# Shaping a nanobody against a CesT family chaperone

The target is a CesT family type III secretion system chaperone from Oxalobacteraceae, possibly a single domain of it. The binder is a 117-residue nanobody. All structures and binding outcomes here are computed, not measured.

Target sequence: MSNLQYTKLIEDFCADCGMDPALLMDGGPIGIDGVNFSLVFNESVDPDLLFIYCVFGEIEAGKGLEVYRNLLKTNMYLYDGAGPVFTLCSLTGRVILARHCRLDQLGVKELSEILTTDTTQAKTWQAEYLTLVAQ

Starting nanobody: QVQLVESGGGLVQAGGSLRLSCAASGILFHLAILAWYRQDPGKQRALVARISIINRTEYDDSVKGRFTISRDNAKNTVHLQMNSLKPEDTAVYYCNAYVPLLDREYWGQGTQVTVSS

Numbering runs sequentially along each chain, without an antibody scheme. The target site includes two helical stretches, N70 to L78 and T117 to L132, along with strand residues such as F56, F86 and L97. The nanobody meets it with all three binding loops, CDR1, CDR2 and CDR3.

## 1. S52→E + I54→T + L102→Y

The predicted consequence of these substitutions is weaker binding than the starting design's. In CDR3, L102 rests against target E128, and tyrosine also reaches W125 and L132. In CDR2, T54 keeps isoleucine's contact with target L78 and adds D80, while binder position 52 has no stable partner either way. The added contacts do not explain the decline, and the starting design remains the current lead.

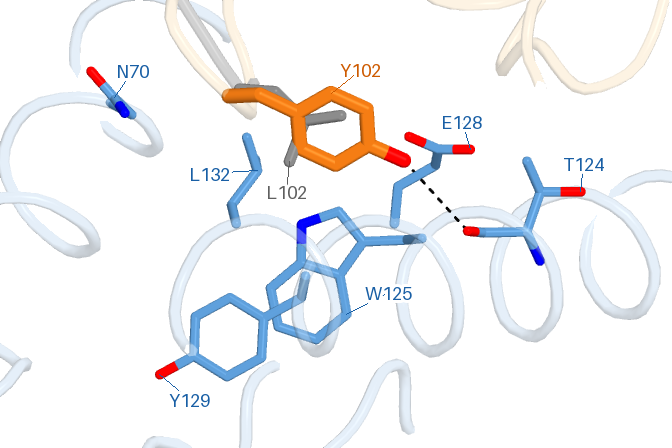
L102→Y, with the old side chain gray, the new one orange, and target residues including W125, E128 and L132 blue. Dashes in these pictures mark polar contacts in a single prediction; the description keeps to bonds found in a majority of the models.

## 2. I27→V + I54→T + L101→A

Calculations indicate that this combination strongly disfavors complex formation, leaving no reliable bound structure. In the current lead, CDR3's L101 nestles among target F56, L71, F86 and W125. Alanine would probably leave that hydrophobic pocket largely empty, although the other substitutions may contribute.

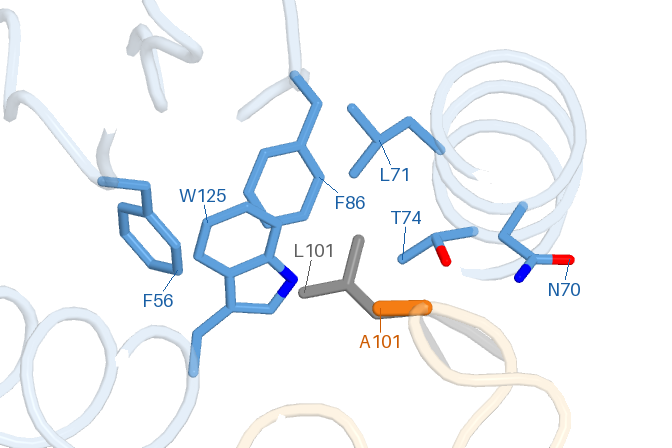
L101→A among target F56, L71, F86 and W125.

## 3. L31→Y

The L31→Y variant's modelled grip on the target is tighter than before. Leucine at this CDR1 position touches target F86, whereas tyrosine also reaches L78 and Q121, suggesting that a larger ring fills the space better. Binder H30 gains a backbone hydrogen bond to target Q121, while binder L101 loses its bond to target N70. This variant becomes the current lead.

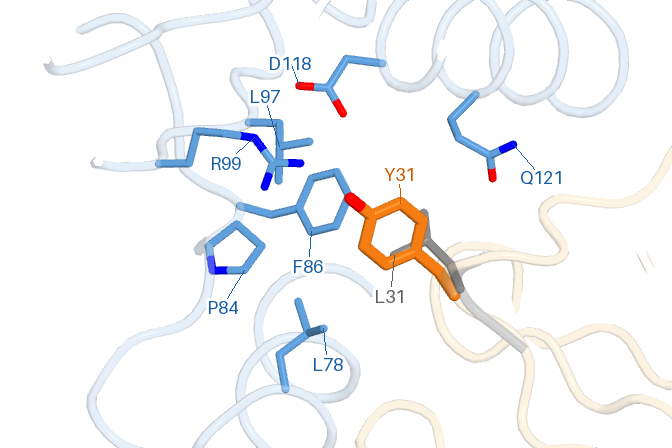
L31→Y beside target L78, F86, L97 and Q121.

## 4. I33→V + L101→F + R104→K

In predicted binding, these substitutions make the nanobody far inferior to the current lead, and no dependable pose emerges. Beforehand, binder I33 contacts target Y77, binder R104 contacts target L132, and binder L101 occupies the hydrophobic pocket. A rigid phenyl ring may fit there poorly, but its effect is not isolated.

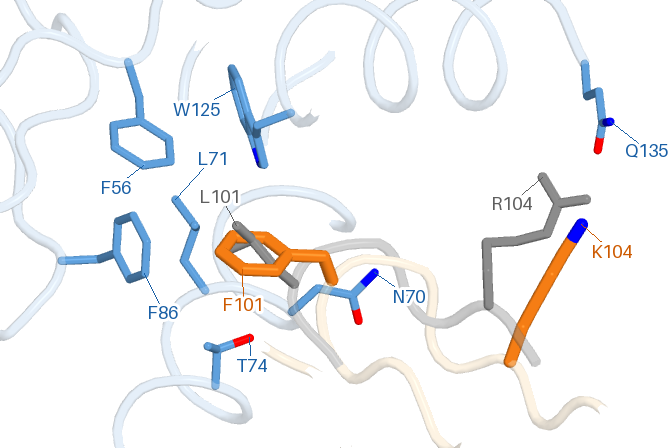
L101→F and R104→K, with target residues including F56, F86, W125 and Q135.

## 5. P100→F

The expected result of P100→F is greatly weakened binding. This CDR3 proline lies against target T74 and Y77, and with phenylalanine the nanobody cannot be placed confidently. Proline is compact and restricts the backbone, so replacing it may crowd the helix or unsettle the neighboring binder residue L101.

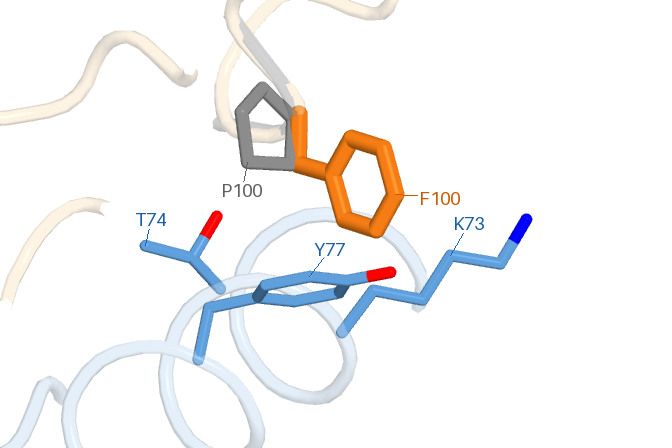
P100→F beside target K73, T74 and Y77.

## 6. L28→T + D103→E + R104→V

By calculation, this set strongly disfavors association. CDR1's L28 sits against target Q121, T124 and W125, but threonine only grazes Q121. In CDR3, E103 keeps aspartate's charge yet loses the salt bridge to target K73, touching N70 and Y129 instead. V104 gives up arginine's contact with target L132.

Binder Y31 also leaves target F86 and gains hydrogen bonds to R99 and D118. These new bonds apparently cannot offset the combined losses.

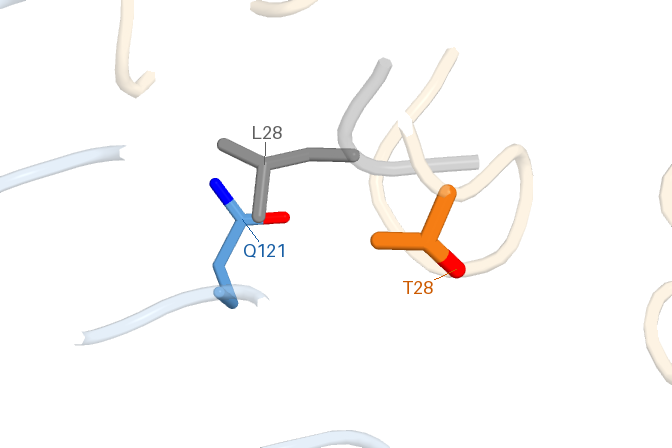
L28→T near target Q121, with the old binder laid onto the new pose.

## 7. I27→L + I53→M + R104→Y

This variant is predicted to hold the target more tightly. In CDR2, M53 keeps isoleucine's contacts with target Y77 and L78 and adds T74. Binder position 27 still only brushes target T124, and position 104 still meets target L132. Methionine's flexible reach is a plausible explanation, though no single substitution can take the credit. All three are carried into the current lead.

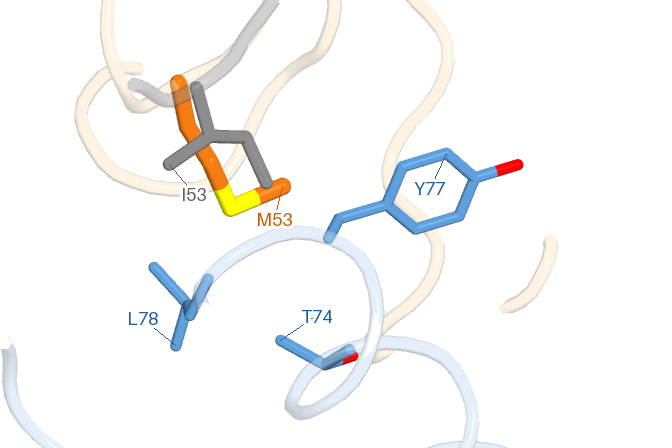
I53→M against target T74, Y77 and L78.

## 8. L28→Y

L28→Y is expected to make the binder far poorer than the current lead. Leucine fits against target Q121, T124 and W125, while tyrosine yields no trustworthy complex. Its longer, polar-tipped side chain probably cannot settle into the same space.

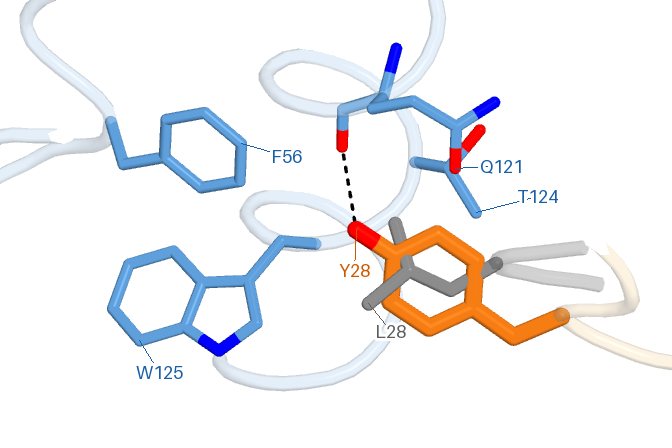
L28→Y near target F56, Q121, T124 and W125.

## 9. P100→Q

The computed consequence of P100→Q is much weaker binding. Glutamine retains contact with target T74 and Y77, adds K73 and hydrogen-bonds to N70. However, binder Y98 and D103 lose their hydrogen bond and salt bridge to target K73, and binder L101 loses target F56. Together with the phenylalanine result, this suggests that proline holds CDR3 in a shape that serves its neighbors.

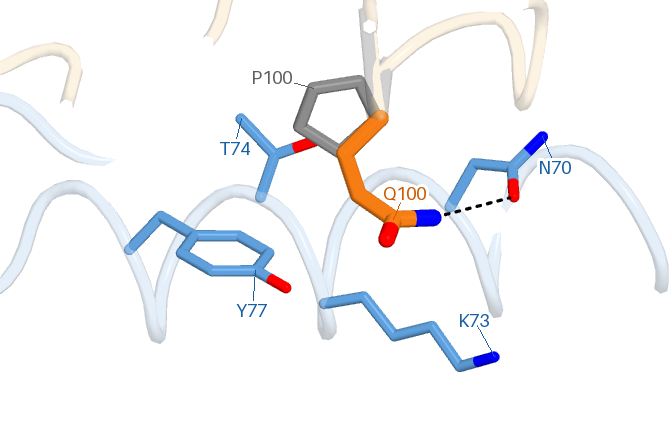
P100→Q beside target N70, K73, T74 and Y77.

## 10. Y31→F

Calculations indicate that Y31→F is roughly neutral toward complex formation. Both rings contact target L78, F86, L97 and Q121, so the ring, more than the hydroxyl, seems to provide the advantage over leucine. The current lead keeps tyrosine.

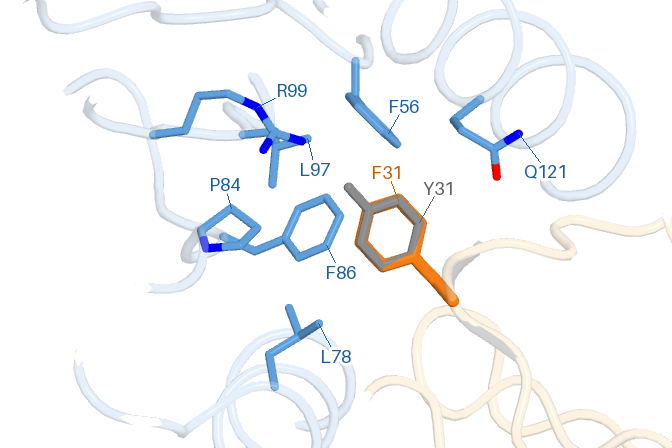
Y31→F among target L78, F86, L97 and Q121.

## 11. F29→E + M53→D + P100→S

This variant's predicted grip is far looser, with no reliable pose. Aspartate puts a charge where methionine lay against target T74, Y77 and L78, and serine removes proline's backbone restraint. Either could be costly, as could replacing CDR1's F29, although it only skims target Q121.

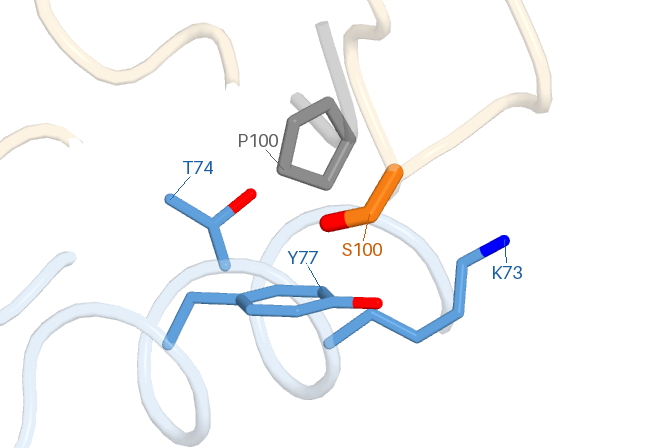
P100→S near target K73, T74 and Y77, with the variant laid onto the earlier design's pose.

## 12. Y98→E + L102→W + D103→H

In modelled binding, these CDR3 substitutions leave the nanobody far behind the current lead, and its placement becomes uncertain. They remove both Y98's hydrogen bond and D103's salt bridge to target K73. They also put a bulky ring where leucine by now contacts target W125, E128, Y129 and L132. Lost polar pairing and crowding are both plausible causes.

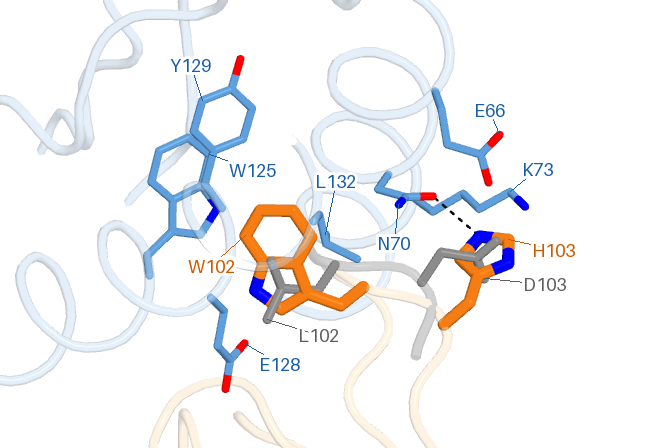
L102→W and D103→H, with target residues including K73, W125, E128 and Y129.

## 13. F29→L

F29→L is predicted to weaken binding sharply, with no convincing complex. Phenylalanine makes only glancing contact with target Q121, so the interface contacts do not explain this. It may instead support CDR1's own shape.

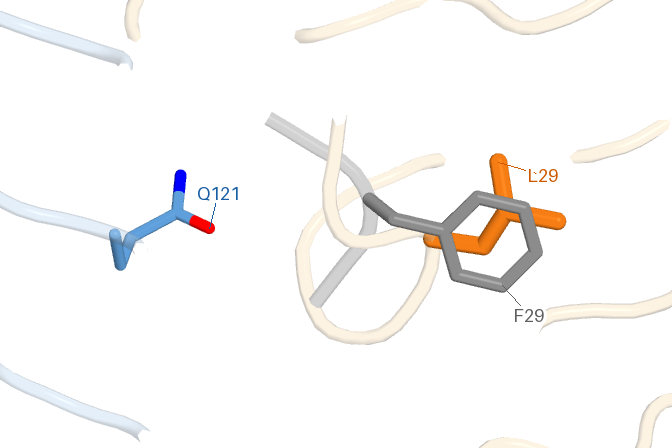
F29→L near target Q121.

## 14. M53→Y

The calculations show M53→Y strongly disfavoring the complex. Tyrosine still contacts target Y77 and L78, but trades methionine's packing against T74 for a hydrogen bond to that residue's backbone. A stiff ring may follow this surface less well than an aliphatic chain, even with the added bond.

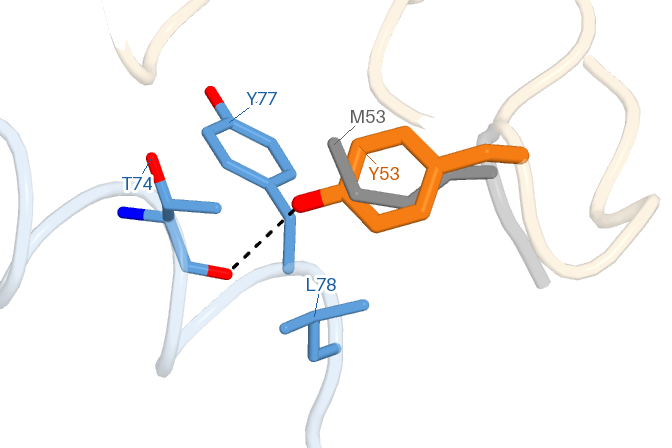
M53→Y against target T74, Y77 and L78.

## 15. Y106→D

The Y106→D variant's computed hold is far looser than before. This CDR3 tyrosine lies against target E128 and hydrogen-bonds to it, whereas aspartate makes no lasting contact. It is shorter and may be repelled by the glutamate. Binder L102 also loses target Y129, and binder Y104 loses target L132.

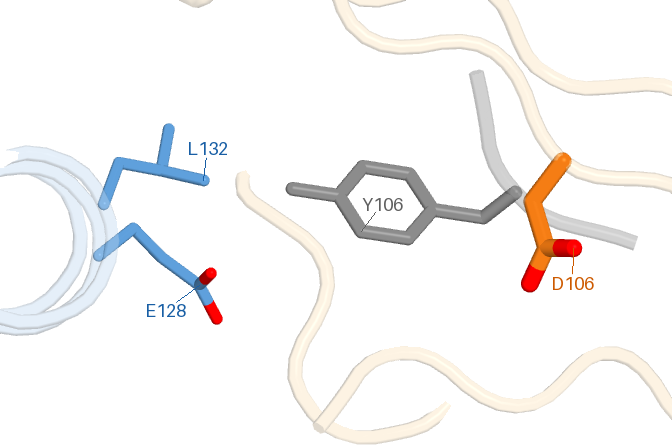
Y106→D near target E128 and L132.

## The resulting design

The best design is variant 7, carrying I27→L + L31→Y + I53→M + R104→Y relative to the start. It is predicted to bind far better than the starting nanobody, with a confidently modelled interface.

Final sequence: QVQLVESGGGLVQAGGSLRLSCAASGLLFHYAILAWYRQDPGKQRALVARISMINRTEYDDSVKGRFTISRDNAKNTVHLQMNSLKPEDTAVYYCNAYVPLLDYEYWGQGTQVTVSS

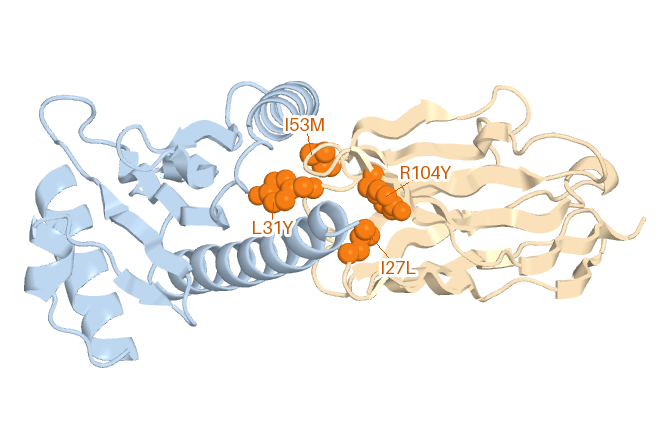
The final complex, with the target pale blue, the binder pale orange, and side chains that differ from the start as orange spheres.

## What this target wants from a binder

The predictions favor a closely fitted hydrophobic center. Binder L101 fills the pocket lined by target F56, L71, F86 and W125, with binder P100 apparently setting the loop's shape. CDR1 does best with leucine at 28, phenylalanine at 29, and either tyrosine or phenylalanine at 31. In CDR2, methionine at 53 suits target T74, Y77 and L78, although its benefit appears only in combination.

Around that center, the favored design pairs binder Y98 and D103 with target K73, and binder Y106 with target E128. Binder L102 and Y104 cover the helix around target L132.

The predictions argue against tyrosine at binder positions 28 or 53, aspartate at 106, and replacing P100 or F29. Less directly, combined substitutions caution against resizing L101, enlarging L102 or disturbing D103. On this surface, extra contacts or a new hydrogen bond do not guarantee better predicted binding, especially when the surrounding fit is lost.